Substitutions in a nanobody against a DUF1508 domain-containing protein

The target is a DUF1508 domain-containing protein from Actinomycetes, possibly a single domain of it.

Target sequence: MAGTQRFDVDGETFDVTQHVTAPGRYQFAWVSGRNRGYGFTSNTSDDRAMTQEQIVSQIRSFLAQVDPDTGYLAD

The site combines target strand residues (Arg25, Gln27, Gly39 to Ser42), helix residues (Gln58, Ser61, Phe62, Gln65) and loop residues (Tyr38 and the tail, Tyr72 to Asp75). The binder is a 122-residue nanobody, numbered sequentially rather than by an antibody scheme.

Starting binder sequence: QLQLVESGGGLVQPGGSLRLSCAASGFPFNDKIMAWVRQPHGKGLEYIATIAKDGNFTWYSDSVKGRFTISRDNAKNTLYLQMNSLKPEDTAMYYCAKTESSSPDLGTIDYKGQGTQVTVSS

Predicted structure:
Amino acid sequence: MAGTQRFDVDGETFDVTQHVTAPGRYQFAWVSGRNRGYGFTSNTSDDRAMTQEQIVSQIRSFLAQVDPDTGYLAD
Amino acid sequence: QLQLVESGGGLVQPGGSLRLSCAASGFPFNDKIMAWVRQPHGKGLEYIATIAKDGNFTWYSDSVKGRFTISRDNAKNTLYLQMNSLKPEDTAMYYCAKTESSSPDLGTIDYKGQGTQVTVSS
Repeated sequence: MAGTQRFDVDGETFDVTQHVTAPGRYQFAWVSGRNRGYGFTSNTSDDRAMTQEQIVSQIRSFLAQVDPDTGYLAD
Repeated sequence: QLQLVESGGGLVQPGGSLRLSCAASGFPFNDKIMAWVRQPHGKGLEYIATIAKDGNFTWYSDSVKGRFTISRDNAKNTLYLQMNSLKPEDTAMYYCAKTESSSPDLGTIDYKGQGTQVTVSS
């Protein structure tokens, strides 16, 4: 069942929404981020739902790749 | 030496699907953020999707979110765009782009290919 759940991870706030017809697909809206409307989509490789622990892990991995000067992913 | 070659465009009816491919060479593909951008006739470029170097994090513009899926195969140096539920407003030249950042700022594009035309019309 799709719905939006709020996560607070390492001082950042995300609203996480599971796709209604693709259970392994999640939209992560970065509420506390400096760039309005920015976030990311992440998918499980087997289209199975993420656990809560997996969701937190995805958020941490994303934040680790963000350029703090811009607030976007960078190389 | 650096090349991005898009393919898979064509004419499709509304509601249809297309899968675009982009063959990359001449740079370390698996170290780069990649993007799809499009240009409708007579309009400016529009960022539509970006993907992190390992494929784990994607971003979509609101205009395509839920309908398009960006993916990459780092072993084959190939970027993909699966386009479902196509609408006439998706008609555009589609470009594969190498970028420094997931920012939707056109100034972050290092290089883009020649493009592949997608036309959605009955």

All structures and binding effects here are computed, not measured. Substitutions are always in the binder, and each variant is built from the best design so far and compared with it.

Variant 1. Thr99→Arg replaces a residue that only grazes target Asp75. The variant is expected to show weaker binding than the starting design and is dropped. Arginine also just grazes Asp75, so the opposite charges apparently form no useful pair.

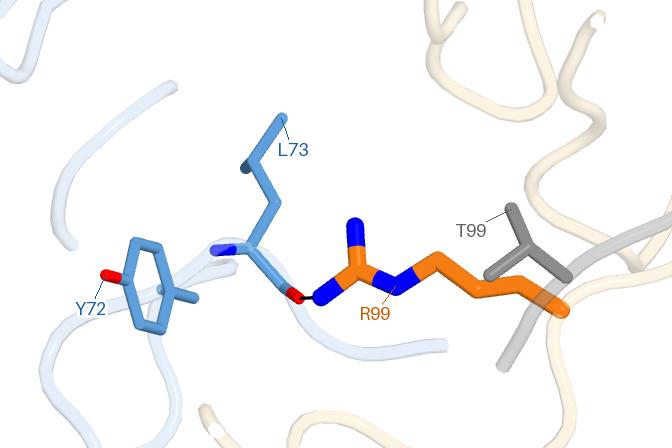
Thr99→Arg near target Tyr72 and Leu73, with the old side chain gray, the new one orange and target residues blue. The close-ups each come from a single predicted structure, whose polar contacts are dashed; a bond that most other predictions lack is treated as absent in the text.

Variant 2. Ala52→Met/Phe57→Gly/Ser102→Trp spans the interface. Ala52 brushes target Gln65 and Leu73, Phe57 rests against target Phe40, Ser61, Phe62 and Gln65, and Ser102 hydrogen-bonds to target Tyr38 and the Leu73 backbone. Engineered into the starting design, these substitutions greatly loosen predicted binding and are discarded. No reliable pose emerges. Lost aromatic packing or added bulk could each be responsible.

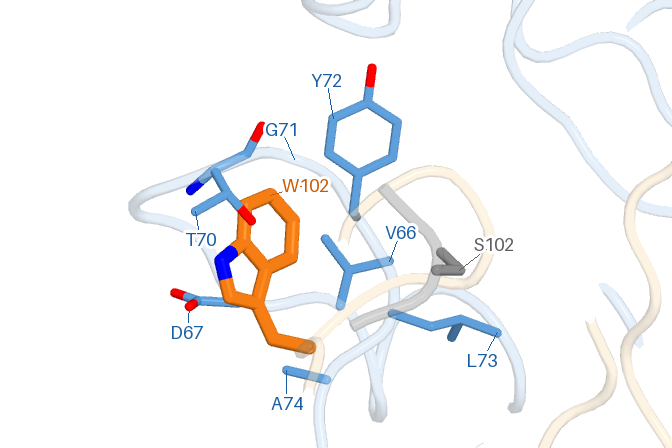
Ser102→Trp, overlaid on the earlier pose, near target Val66, Asp67 and Thr70 to Ala74.

Variant 3. Asp54→Tyr alters a residue in marginal contact with target Gln65. This variant is predicted to bind less tightly and is not kept. The tyrosine finds no stable partner, and the contacts do little to explain the decline.

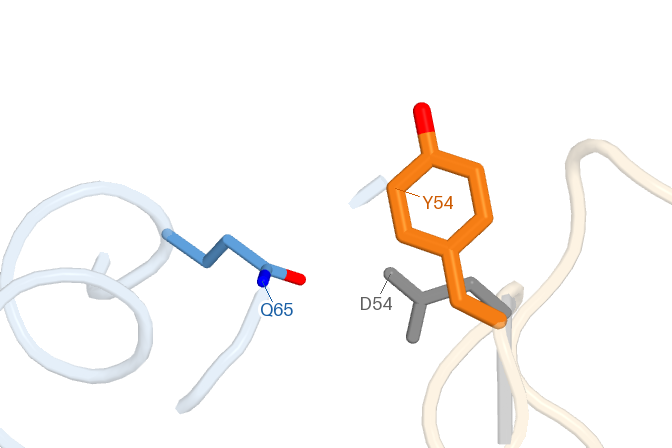
Asp54→Tyr beside target Gln65.

Variant 4. Phe57→Ala changes only the residue lying against target Phe40, Ser61, Phe62 and Gln65. The computed change in binding is a large decrease, so Phe57 stays. The binder can no longer be placed with confidence, probably because a methyl group cannot fill the ring's space between strand and helix.

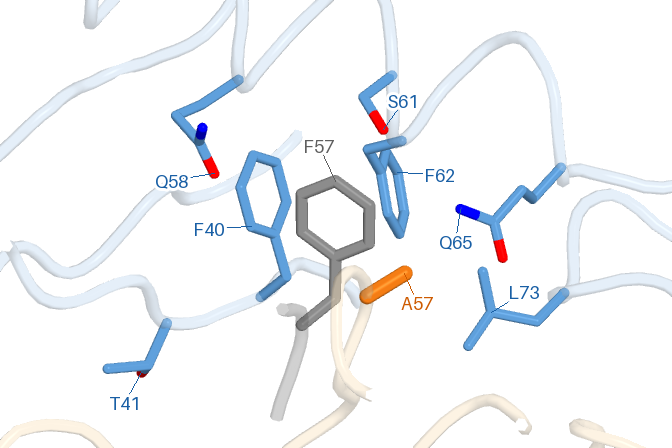
Phe57→Ala among target Phe40, Ser61, Phe62 and Gln65.

Variant 5. Phe57→Tyr adds a hydroxyl to the same ring, beside target Phe40 and Phe62. The variant is expected to show much weaker binding and is set aside. Again there is no dependable pose. Being aromatic seems insufficient: this partly hydrophobic spot may offer the hydroxyl neither room nor a partner.

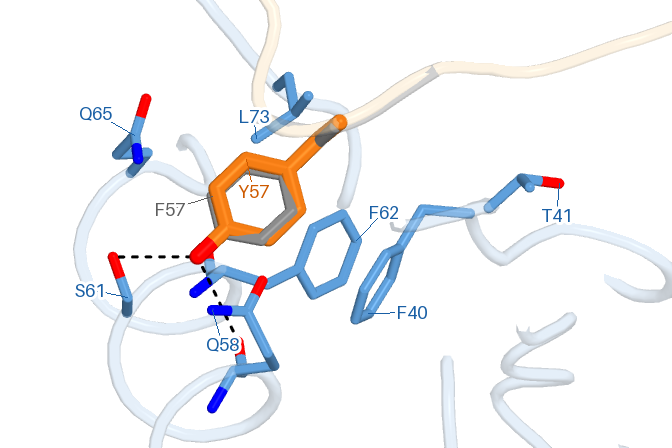
Phe57→Tyr among target Phe40, Ser61, Phe62 and Gln65.

Variant 6. Ser103→Leu enlarges a residue that sits against target Tyr72. Introduced into the starting design, it sharply loosens modelled binding and is rejected. The complex has no trustworthy arrangement, perhaps because the branched side chain crowds the target's tail.

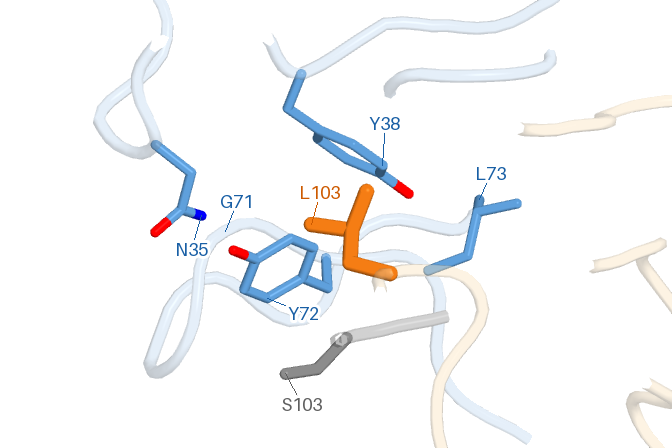
Ser103→Leu, overlaid on the earlier pose, near target Tyr38, Tyr72 and Leu73.

Variant 7. Asp31→Glu/Ile33→Leu/Ala52→Ser changes residues facing the tail. Asp31 grazes target Asp75, Ala52 brushes target Gln65 and Leu73, and Ile33 lies against target Leu73, Ala74 and Asp75, with a backbone hydrogen bond to Asp75. This variant is predicted to bind more tightly and becomes the best design so far. The new residues keep the same neighbours, although that hydrogen bond is absent for now. The contacts do not explain the gain, and no single substitution can take the credit.

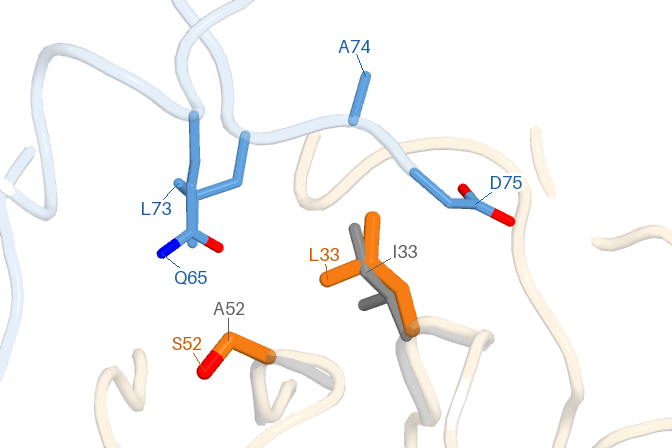
Ile33→Leu/Ala52→Ser with target Gln65, Leu73, Ala74 and Asp75.

Variant 8. In Asp54→Thr/Asn56→Tyr/Glu100→Tyr, the outgoing Asn56 has a backbone hydrogen bond to target Ser42. Asp54 skims target Gln65, and Glu100 now only skims target Ala74 and Asp75. The predicted effect on binding is a large decrease, and the set is dropped. Without a credible pose, the cause cannot be assigned among the three.

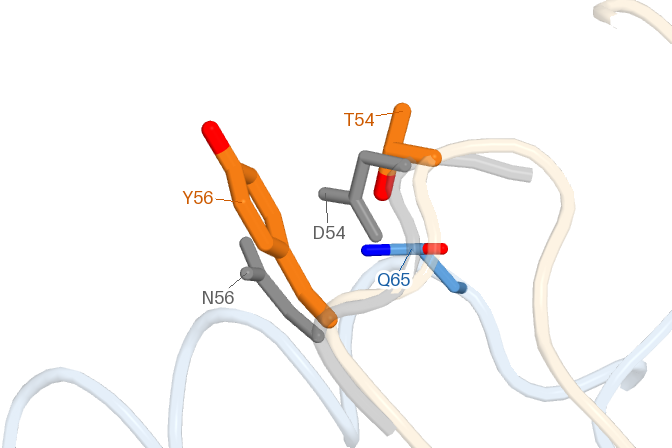
Asp54→Thr/Asn56→Tyr near target Gln65.

Variant 9. Leu33→His replaces the side chain lying along target Leu73, Ala74 and Asp75. The variant is expected to show far weaker binding, so Leu33 remains. No convincing pose is found. A polar, flat ring probably suits the target's leucine and alanine less well than an aliphatic chain does.

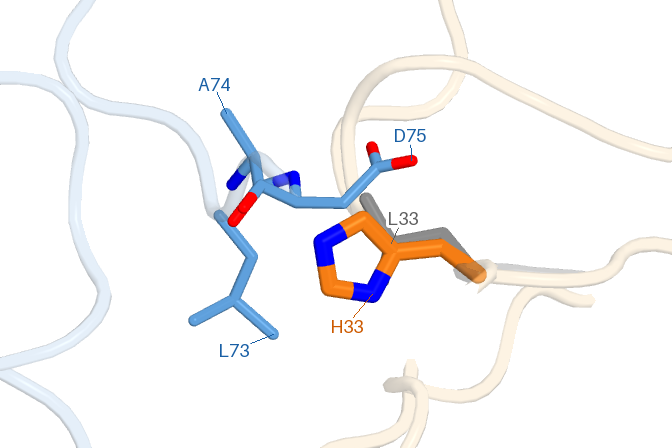
Leu33→His, overlaid on the earlier pose, with target Leu73, Ala74 and Asp75.

Variant 10. Glu100→Arg reverses the charge of a residue in light contact with target Ala74 and Asp75. Engineered into the best design so far, it tightens predicted binding and is carried forward. Arg100 makes a backbone-to-backbone hydrogen bond with target Asp75, as Glu100 did in the starting design. Removing a negative charge near the acidic tail plausibly lets the backbones settle together; no salt bridge is seen.

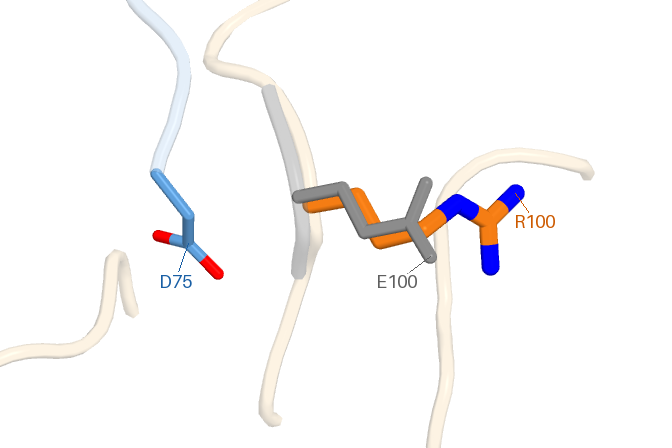
Glu100→Arg beside target Asp75.

Variant 11. Pro104→Asn exchanges a ring that leans on target Tyr72 for a polar side chain. This variant is predicted to bind much less tightly and is discarded. Asn104 holds no lasting contact, and binder Trp59 loses its packing against target Tyr38. Proline may both supply a nonpolar surface and shape the loop.

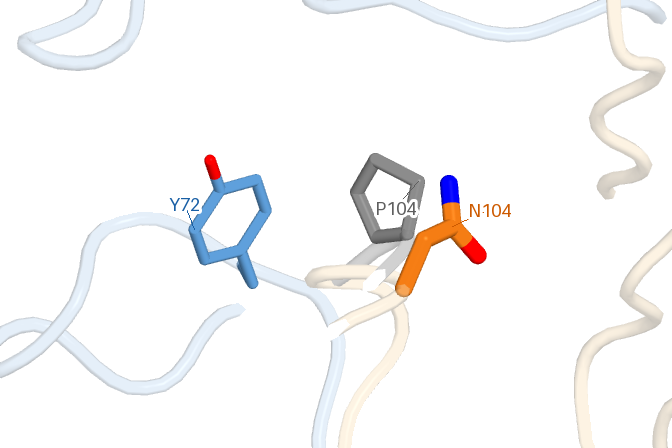
Pro104→Asn beside target Tyr72.

Variant 12. Pro104→Ala puts a small nonpolar residue at the same contact with target Tyr72. The computed change in binding is a decrease, so Pro104 stays. Alanine also fails to hold the tyrosine, and binder Ser102 loses its packing against target Leu73. The penalty is milder than with asparagine, but both results suggest that the proline ring itself matters.

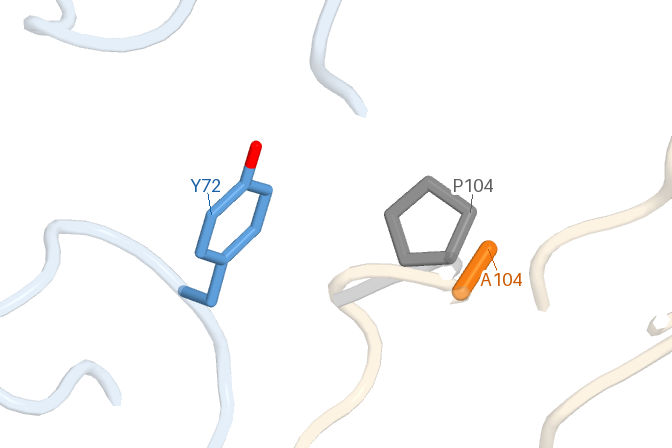
Pro104→Ala beside target Tyr72.

Variant 13. Thr58→Ser removes a methyl group from a residue whose backbone and side chain both hydrogen-bond to the backbone of target Thr41. The variant is expected to show stronger binding and becomes the best design so far. Ser58 keeps only the backbone pairing. The smaller side chain may ease the fit against the strand, though the contacts show no clear reason.

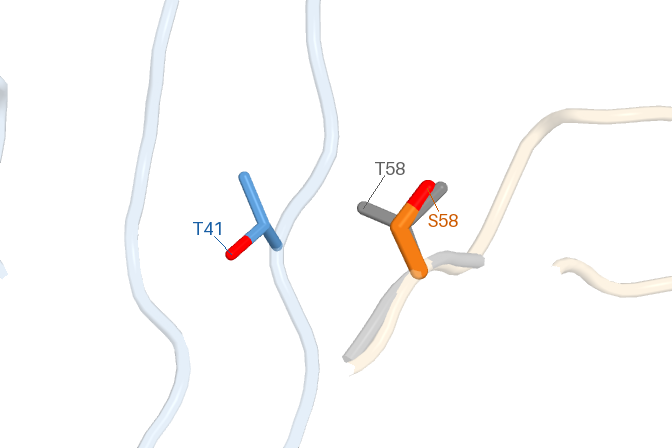
Thr58→Ser beside target Thr41.

Variant 14. Ser103→Trp places a large aromatic group where serine meets target Tyr72. Built into the best design so far, it greatly loosens predicted binding and is dropped. Trp103 still lies against Tyr72, so keeping a contact does not ensure a good fit. Together with the leucine result, this suggests that bulk is unwelcome here.

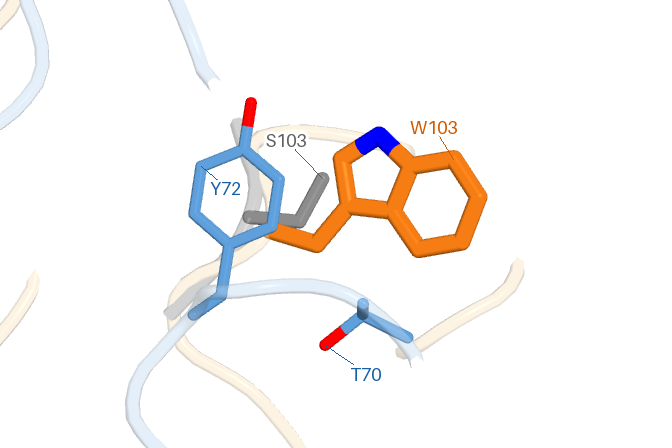
Ser103→Trp with target Thr70 and Tyr72.

Variant 15. Ser101→Gly removes a side chain that hydrogen-bonds to the backbone of target Leu73. This variant is modelled to bind far less tightly and is not kept. Gly101 only brushes target Leu73 and Ala74, and binder Arg100 loses its backbone bond to target Asp75. The hydroxyl probably helps align the loop with the tail, while glycine adds flexibility.

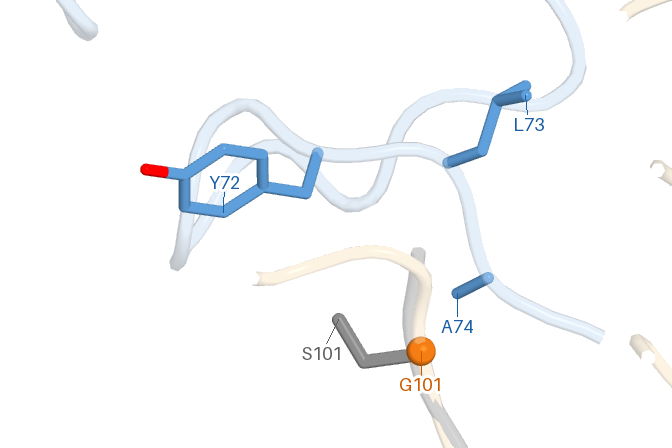
Ser101→Gly with target Tyr72, Leu73 and Ala74.

Variant 16. Leu33→Ile/Ser101→Arg/Ser102→Gly again concerns the tail. Leu33 lies along target Leu73 to Asp75, by now with a backbone hydrogen bond to Asp75. Both serines bond to the target Leu73 backbone, and Ser102 also packs against that residue and bonds to target Tyr38. The predicted effect on binding is a decrease, and the set is rejected. Ile33 keeps leucine's contacts, Arg101 rests on target Thr70, and Gly102 retains only backbone pairing with Leu73. Binder Lys53 gains packing against target Asp75 and binder Asp54 a hydrogen bond to target Gln65, while binder Arg100 loses its bond to Asp75. The lost hydrogen bonds may outweigh these gains, but no substitution is isolated.

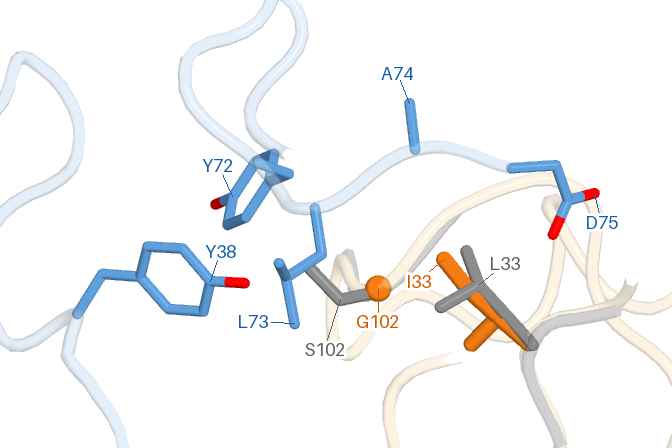
Leu33→Ile/Ser102→Gly with target Tyr38 and Tyr72 to Asp75.

Variant 17. Asp110→Glu lengthens an acidic side chain close to the like charge of target Asp75. The variant is expected to show binding on par with the best design so far, which stays unchanged. Glu110 has no persistent target contact, suggesting that any repulsion is minor or that its relief is offset.

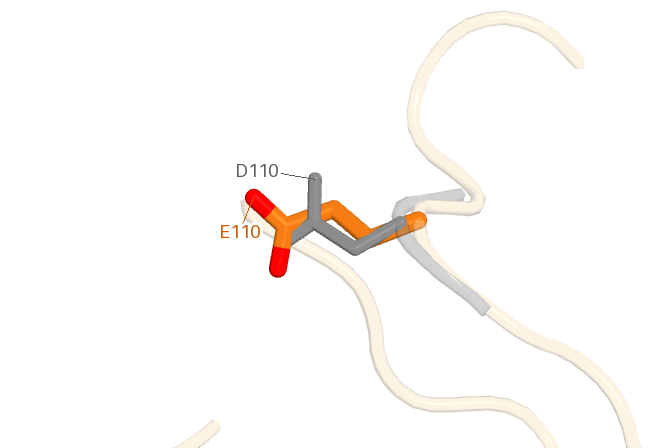
Asp110→Glu, with no target residue near enough to draw.

Variant 18. Phe57→Thr/Ser101→Val/Ser102→Val replaces the ring between the target's strand and helix, along with the serines bonded to target Leu73 and, for Ser102, Tyr38. Engineered into the best design so far, the substitutions severely loosen computed binding and are discarded. No reliable pose remains. Losing the ring and losing the hydroxyls could both contribute, in line with earlier variants.

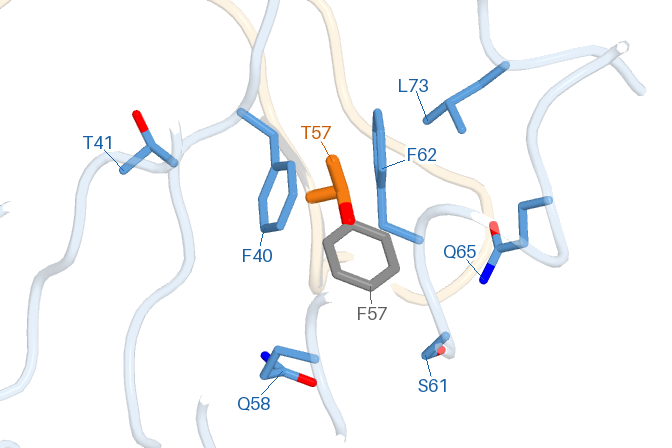
Phe57→Thr, overlaid on the earlier pose, among target Phe40, Ser61, Phe62 and Gln65.

The best design overall is variant 13, which carries Asp31→Glu/Ile33→Leu/Ala52→Ser/Thr58→Ser/Glu100→Arg. Its predicted binding is far better than that of the starting design, and its interface is modelled with confidence.

Final binder sequence: QLQLVESGGGLVQPGGSLRLSCAASGFPFNEKLMAWVRQPHGKGLEYIATISKDGNFSWYSDSVKGRFTISRDNAKNTLYLQMNSLKPEDTAMYYCAKTRSSSPDLGTIDYKGQGTQVTVSS

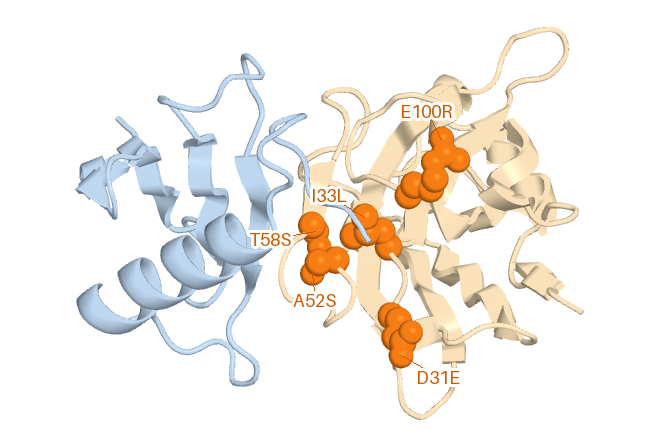
The final complex, with the target pale blue, the binder pale orange and side chains that differ from the start as orange spheres.

The predictions favor a binder that holds two regions of this target. At the strand and helix, they favor phenylalanine at binder position 57, against target Phe40, Ser61, Phe62 and Gln65. Next to it, binder Asn56 and Ser58 make backbone hydrogen bonds with target Ser42 and Thr41, and serine is preferred to threonine at 58. Binder Trp59, Tyr60 and Thr69 contact target Tyr38, Thr41 and Arg25 respectively, but their preferences are untested.

At the target's tail, the predictions favor an aliphatic residue at binder position 33, with leucine doing well alongside Glu31 and Ser52. In the binder's long loop they favor arginine over glutamate at 100, serine at 101, a small residue such as serine at 103 and proline at 104. Serine probably suits 102 too, although it is never changed alone. They argue against shrinking or hydroxylating Phe57, removing the loop's hydroxyls or proline, adding bulk at 103, and introducing histidine at 33, tyrosine at 54 or arginine at 99.